# Antibody Fv substitutions at the surface of an SH3 protein

The surface covered by the binder was a patch of short strands and adjoining loops, where prolines and aromatic rings lay among acidic side chains. It belonged to ligand-binding protein SH3 from Affinibrenneria salicis, and the binder was an antibody Fv.

Target sequence, possibly a single domain of the protein: MPKAAHAVQEGDGTLQYVVVKSHRSEYPEPVIPNKGEPVSIGEKYQGPEGWEGWYFCTAPGQASGWGPEQVIERFDDATGRAREDYSARELDVDEGDILTAATTLNGWVWCSRPCRSEAGWVPLANLSPLRE

Starting design: VH: EVQLQQSGPELVQPGASVKISCKTSGYNFTYSAIHWVKQSHGKSLEWIGGILIAFDYVSYKQSFKDKATLTVDKSSSTAYMELNSLTSEDSAVYYCATQGFRYWGQGTLVTVSA VL: DILLTQSPAILSVSPGERVSFSCRASQSVYRALHWFQQRINGSPRLLIEYASKLQSGIPSRFSGSGSGTDFTLTINSVESEDIADYYCQQSFKEPYTFGSGTKLEIK

The two are predicted to dock like this:
Amino acid sequence: MPKAAHAVQEGDGTLQYVVVKSHRSEYPEPVIPNKGEPVSIGEKYQGPEGWEGWYFCTAPGQASGWGPEQVIERFDDATGRAREDYSARELDVDEGDILTAATTLNGWVWCSRPCRSEAGWVPLANLSPLRE
Amino acid sequence: EVQLQQSGPELVQPGASVKISCKTSGYNFTYSAIHWVKQSHGKSLEWIGGILIAFDYVSYKQSFKDKATLTVDKSSSTAYMELNSLTSEDSAVYYCATQGFRYWGQGTLVTVSA
Amino acid sequence: DILLTQSPAILSVSPGERVSFSCRASQSVYRALHWFQQRINGSPRLLIEYASKLQSGIPSRFSGSGSGTDFTLTINSVESEDIADYYCQQSFKEPYTFGSGTKLEIK
Repeated sequence: MPKAAHAVQEGDGTLQYVVVKSHRSEYPEPVIPNKGEPVSIGEKYQGPEGWEGWYFCTAPGQASGWGPEQVIERFDDATGRAREDYSARELDVDEGDILTAATTLNGWVWCSRPCRSEAGWVPLANLSPLRE
Repeated sequence: EVQLQQSGPELVQPGASVKISCKTSGYNFTYSAIHWVKQSHGKSLEWIGGILIAFDYVSYKQSFKDKATLTVDKSSSTAYMELNSLTSEDSAVYYCATQGFRYWGQGTLVTVSA
Repeated sequence: DILLTQSPAILSVSPGERVSFSCRASQSVYRALHWFQQRINGSPRLLIEYASKLQSGIPSRFSGSGSGTDFTLTINSVESEDIADYYCQQSFKEPYTFGSGTKLEIK
């Protein structure tokens, strides 16, 4: 069960997007900490995309992945706790795909495919809102 | 300043146990992690395991799960590693490290006599 | 387990020369690759964190580069105090692993 840190409906309830640029996950083993679990906190993301507030984190027994600062309760430079259930899973999408959005964090949107259980993060810049 | 002071060298007989201490100062011990690393003579470094102190959560490299036991005493800011059923293969220098691997103890030489 | 392969096993250079150490990971560790120096009878000393982040107190002649599977530590002008063993280490996932090391010799 993929989980976003927080599911938020804004405006007319459920937002839909069309994918305007494809995206492929580079992380086949996403980090998925449960609320209250310890996390090891690594470097802050510093890429050309300007995605602020992402840290390369590890949860017990898991590979490292990007976690948003909103989910991380920091104890010191290297150690913290997950404030909420979180999944770093990214969604593989192609141009023209229609997605349902749940929440947006730090330039990424937790999306799902309509009528499917598949969900994950997609860069906001790769999406355009569908208008009615 | 962060400091890790390990207990002194150990000369022990096969089959015995040894408990190495790592006394820390200069940072918040309870909200940190301690890692333990083995270095046999002429060989590379090998991660044994680590303890997330506030959570009492310990992880081990599989090959050390039946060899090493990691514990802490929060009141003295001291981490411990106990090695059991010692053999000549356990002769090595053992290190503790904290804040990831940014700060290291001075190492503890364990020699298992033949 | 993620294997880290360091090459060469021994580097022999003159003072003032530029030297590079190679570390190759058996799978991508992204930027979660770190470099350590260990002098004879000393503890490991962190030089570079997350591929390229020079640690406080480390001379600027040290630098690191790479991501994914191929990483390089560079000393741009070797000094006699740089005689040591150099190790790479990954923190991408447990068990954390170290490379076999490269010994630096000064002639």

All structures and effects on binding were computed, not measured, and reflect how a structure prediction model judged each interface. A script chose the substitutions and applied each set to the working design, meaning the best one found so far. Binder residues carry H: for the heavy chain or L: for the light chain, and target residues have no prefix. Numbering is sequential along each chain and follows no antibody scheme.

## 1. H:A33P/H:Y57L/L:Y30G

H:A33 in CDR-H1 grazed T79, and H:Y57 in CDR-H2 rested on P60. L:Y30 in CDR-L1 lay against Y27 and F56 and hydrogen-bonded to the E26 backbone. With these substitutions, predicted affinity fell sharply, and the starting design was retained.

The variant could not be placed reliably on the target. Removing two contacting rings may have been responsible, as may the backbone constraint of proline.

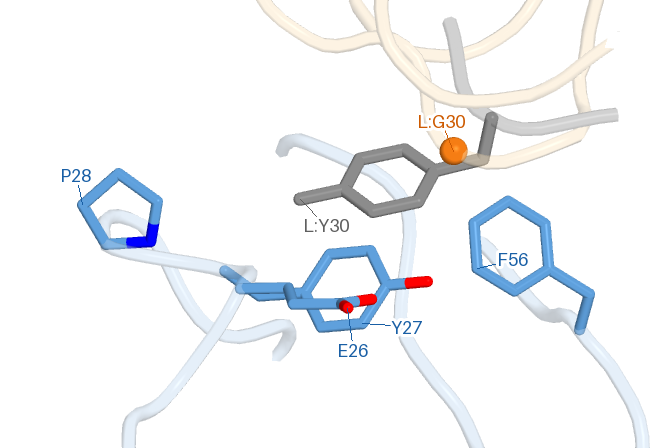
L:Y30G is shown near E26, Y27, P28 and F56, with the old side chain in gray, the new residue in orange and the target residues in blue. These views use one predicted model apiece and draw its polar contacts as dashes; the text counts only contacts that most of the models share.

## 2. H:S32G

H:S32 in CDR-H1 made only glancing contact with D76 and T79. With glycine in place, the binder was predicted to bind about as well as before, and the substitution was not kept.

Glycine brushed the same residues, suggesting that the serine hydroxyl contributed little in this design.

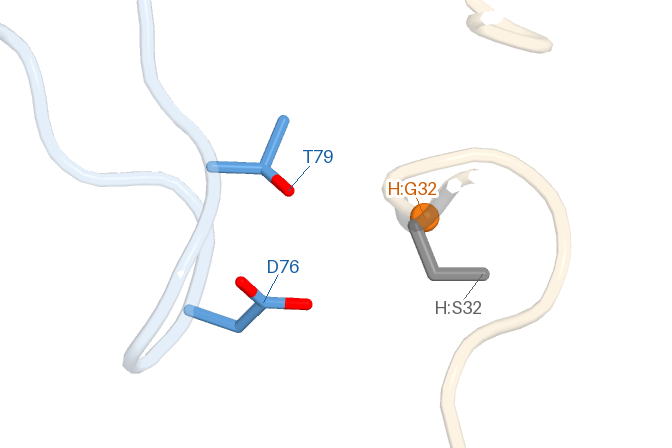
H:S32G is shown beside target residues D76 and T79.

## 3. H:Y57F

This step removed the hydroxyl from H:Y57, the CDR-H2 residue resting on P60. Against the working design, it came out roughly level in modelled binding and was not adopted.

Phenylalanine preserved the P60 contact. Aromatic faces pack well against proline, so the ring probably mattered more than its hydroxyl.

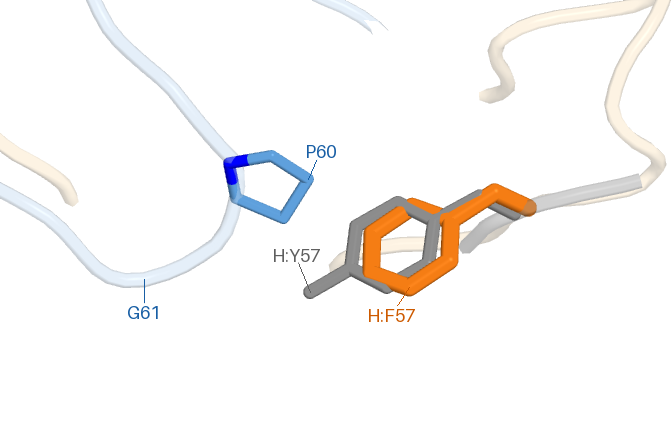
H:Y57F is shown beside target residues P60 and G61.

## 4. H:I53V

H:I53 in CDR-H2 had no consistent contact with the target. With valine there, computed affinity stayed about where it was, and isoleucine was retained.

Valine did not engage the target either, so this small trim presumably left the interface undisturbed.

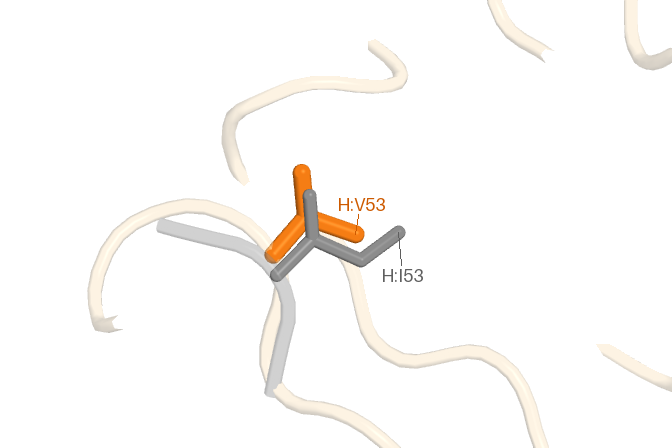
H:I53V is shown with no target residue near enough to be drawn.

## 5. L:K53H/L:F92V/L:K93H

L:K53 in CDR-L2 had no regular target partner. In CDR-L3, L:F92 lay against F56, A63 and S64 and made backbone hydrogen bonds with S64, while L:K93 touched A63 and formed a salt bridge with E29. With all three replaced, the binder was expected to bind far worse, and the set was dropped.

No dependable bound arrangement emerged. Valine offers less surface than phenylalanine, and histidine is mostly uncharged at neutral pH, so both packing and charge pairing may have suffered.

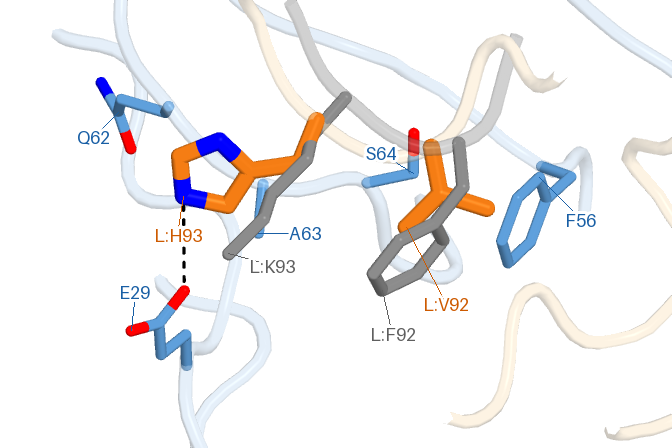
L:F92V/L:K93H is shown among target residues E29, F56, Q62, A63 and S64.

## 6. H:G100T/H:R102K/L:E94V

The original residues made only marginal contacts: H:G100 with A78 and H:R102 with D77 and A78, both from CDR-H3, and L:E94 with G61 from CDR-L3. Against the working design, the variant lost on predicted binding and was set aside.

Its position on the target was uncertain, and such light contacts did not explain the loss. One possibility is that branched threonine disfavored a loop shape open to glycine.

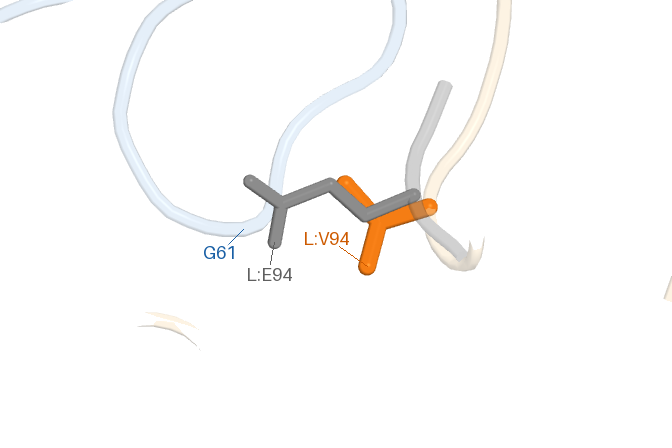
L:E94V is shown near target G61, with the variant superimposed on the earlier design's pose.

## 7. H:L52Y/H:Y57F/L:Q55E

In CDR-H2, H:L52 sat against P38 and H:Y57 against P60, while L:Q55 in CDR-L2 made no lasting contact. With these substitutions, predicted affinity rose greatly, and the variant became the working design.

H:Y52 reached both P38 and P60, H:F57 stayed on P60, and L:E55 remained disengaged. The unchanged L:E94 gained packing against P60 and a hydrogen bond to the G61 backbone. A ring spanning both prolines offered a plausible explanation, especially as H:Y57F alone had been neutral, but this step could not apportion the credit.

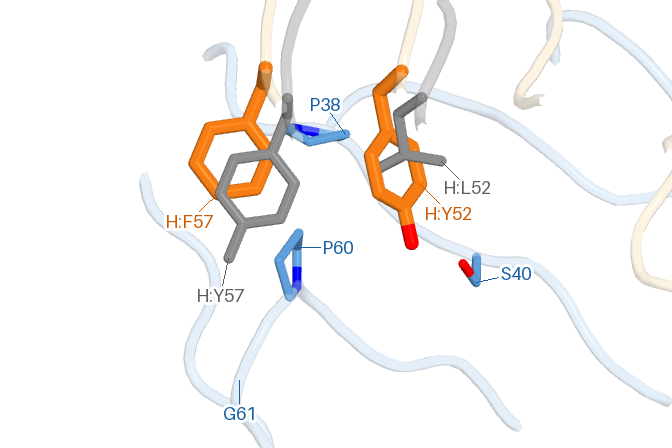
H:L52Y/H:Y57F is shown with target residues P38, S40, P60 and G61.

## 8. H:S32G/H:V58T/L:F92L

H:S32 skimmed D76 and T79, and H:V58 in CDR-H2 had no stable target contact. L:F92 covered F56, A63 and S64, with its backbone bonded to S64. With this set in place, the binder was predicted to bind much more weakly, so the working design stood.

The model found no convincing placement. Since H:S32G had been tolerated in step 2, loss of the L:F92 ring was a likely cause, although H:V58T could have disturbed CDR-H2.

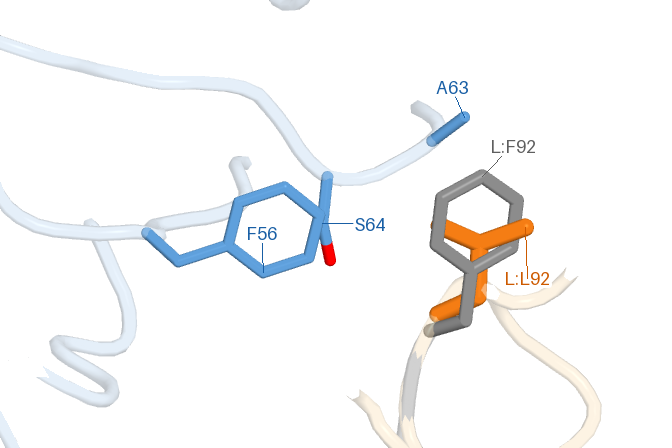
L:F92L is shown with target residues F56, A63 and S64.

## 9. H:Y52L

This step returned H:Y52, which spanned P38 and P60, to leucine while leaving H:F57 and L:E55 in place. Against the working design, it lost heavily on modelled binding, and tyrosine was kept.

Leucine reached only P38. H:F55 also lost contact with E37, and L:E94 lost its P60 packing and G61 hydrogen bond. This single substitution pointed to tyrosine as the key part of step 7, probably because it both covered the prolines and helped seat other binder residues.

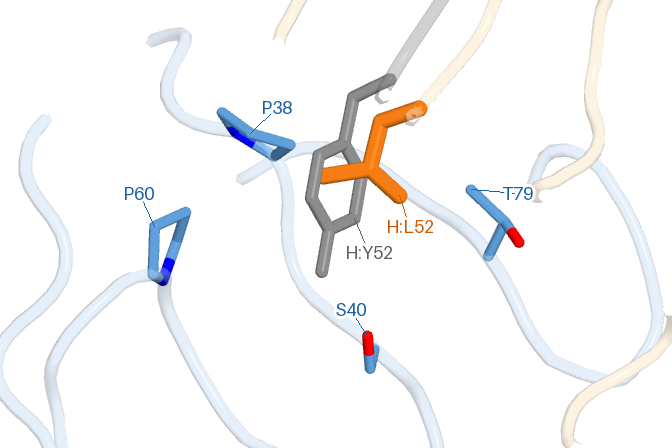
H:Y52L is shown with target residues P38, S40, P60 and T79.

## 10. H:F55E

H:F55 in CDR-H2 nestled among the strand residues E37, P38, F75 and R81. With glutamate there, computed affinity fell steeply, and phenylalanine stayed.

The complex could not be modelled with confidence. Although glutamate might in principle pair with R81, it probably gave up too much nonpolar packing and brought a like charge close to E37.

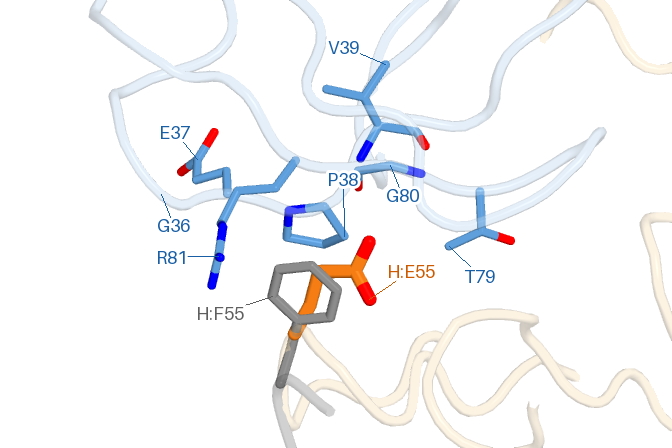
H:F55E, overlaid on the earlier design's pose, is shown among target residues including E37, P38, T79 and R81.

## 11. H:Q99R

H:Q99 in CDR-H3 leaned against D76. With arginine in place, the binder was predicted to bind better, and this variant became the working design.

H:R99 kept that packing and formed salt bridges with D76 and D77. Nearby H:R102 also gained packing and a salt bridge with D77. The long, positively charged side chain likely suited the adjacent aspartates better than neutral glutamine had.

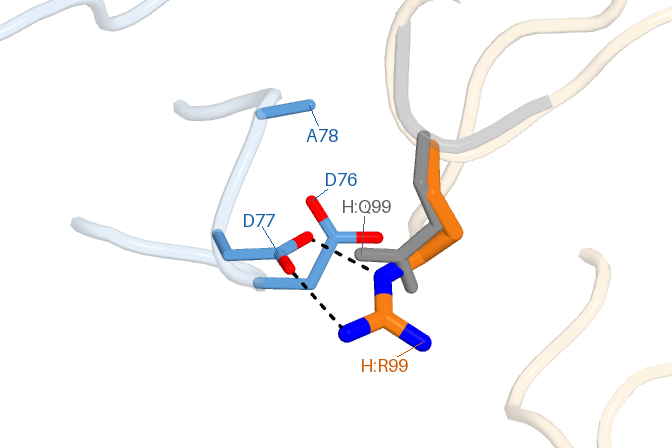
H:Q99R is shown with target residues D76, D77 and A78.

## 12. H:R99K/H:R102Y/L:E94Y

H:R99 paired with D76 and D77, and H:R102 with D77. L:E94 touched P60 and hydrogen-bonded to the G61 backbone. Against the working design, the variant lost by a wide margin in predicted binding and was discarded.

H:K99 held only D76, and H:Y102 had no persistent contact, so neither paired with D77. L:Y94 spread over T58, A59, P60 and G61 and made a backbone hydrogen bond with Q62, but lacked the bond to G61. The lost salt bridges plausibly outweighed the wider packing, though no substitution here was tested alone.

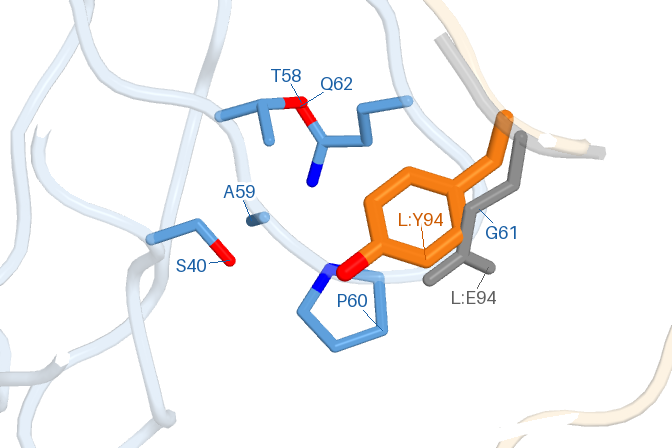
L:E94Y is shown with target residues S40, T58, A59, P60, G61 and Q62.

## 13. H:Y52L/H:R102Y/L:F92Q

H:Y52 lay across P38 and P60, and H:R102 formed a salt bridge with D77. L:F92 contacted F56, A63 and S64, including its backbone bonds to S64. With these substitutions, expected affinity dropped markedly, and none was carried forward.

No trustworthy binding geometry was obtained. H:Y52L had been very costly by itself in step 9, so the effects of the other two substitutions could not be read from this result.

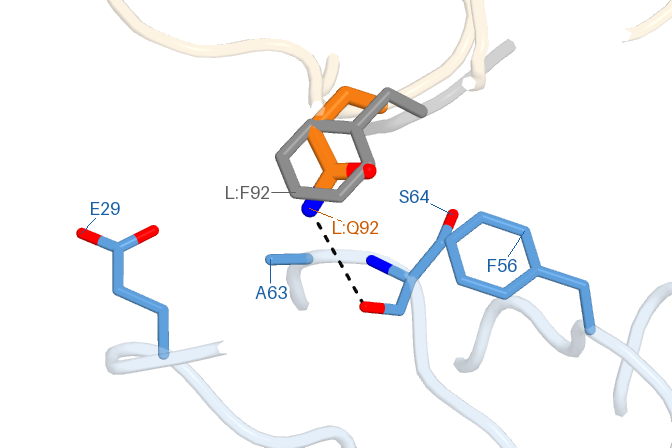
L:F92Q is shown with target residues E29, F56, A63 and S64.

## 14. L:Y30G

L:Y30 packed against Y27 and F56 and hydrogen-bonded to the E26 backbone. With glycine in its place, the binder was predicted to bind worse, and the working design was unchanged.

Glycine made no sustained contact. L:F92 picked up packing against Y27, but this apparently did not make up for the missing ring and hydrogen bond.

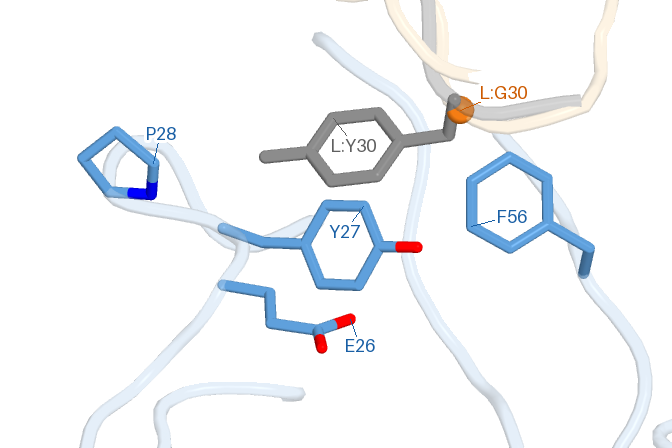
L:Y30G is shown with target residues E26, Y27, P28 and F56.

## The resulting design

The best design was the one from step 11, carrying H:L52Y/H:Y57F/H:Q99R/L:Q55E. Its interface was modelled confidently, and its predicted binding was far better than that of the start.

Final sequence: VH: EVQLQQSGPELVQPGASVKISCKTSGYNFTYSAIHWVKQSHGKSLEWIGGIYIAFDFVSYKQSFKDKATLTVDKSSSTAYMELNSLTSEDSAVYYCATRGFRYWGQGTLVTVSA VL: DILLTQSPAILSVSPGERVSFSCRASQSVYRALHWFQQRINGSPRLLIEYASKLESGIPSRFSGSGSGTDFTLTINSVESEDIADYYCQQSFKEPYTFGSGTKLEIK

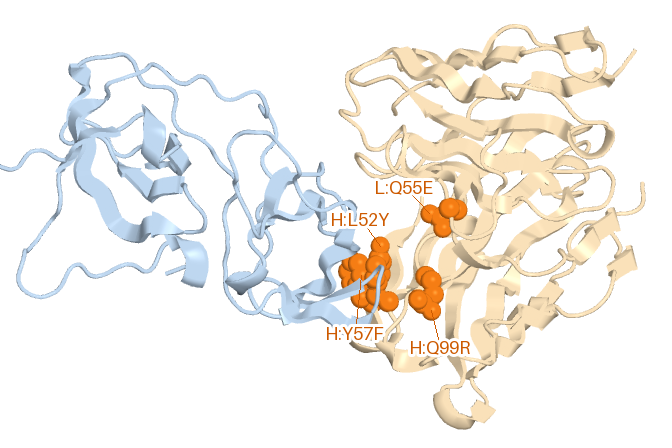
The whole final complex is shown with the target in pale blue, the binder in pale orange and the side chains that differ from the start as orange spheres.

## What the predictions favored

On the heavy chain, the predictions favored aromatic rings over the target's prolines and positive charge beside its aspartates. Single substitutions supported tyrosine at H:52 across P38 and P60, phenylalanine at H:55 against P38 and F75, and arginine at H:99 facing D76 and D77. Either tyrosine or phenylalanine served at H:57. Arginine at H:102 also appeared to suit D77, although it was never varied alone.

On the light chain, they favored tyrosine at L:30 against Y27 and F56. The modelled interface also drew on L:F92 over F56, A63 and S64, on L:E94 beside P60 and G61, and on salt bridges from L:K93 to E29 and L:R31 to E43. Support for these was less direct: every variant replacing L:F92 fared far worse, but the CDR-L3 positions changed only in combinations, and L:R31 was untested.

The predictions argued against leucine at H:52, an acidic side chain in place of the H:55 ring, and glycine at L:30. More tentatively, they also disfavored giving up the ring at L:92 or the salt bridges to D77.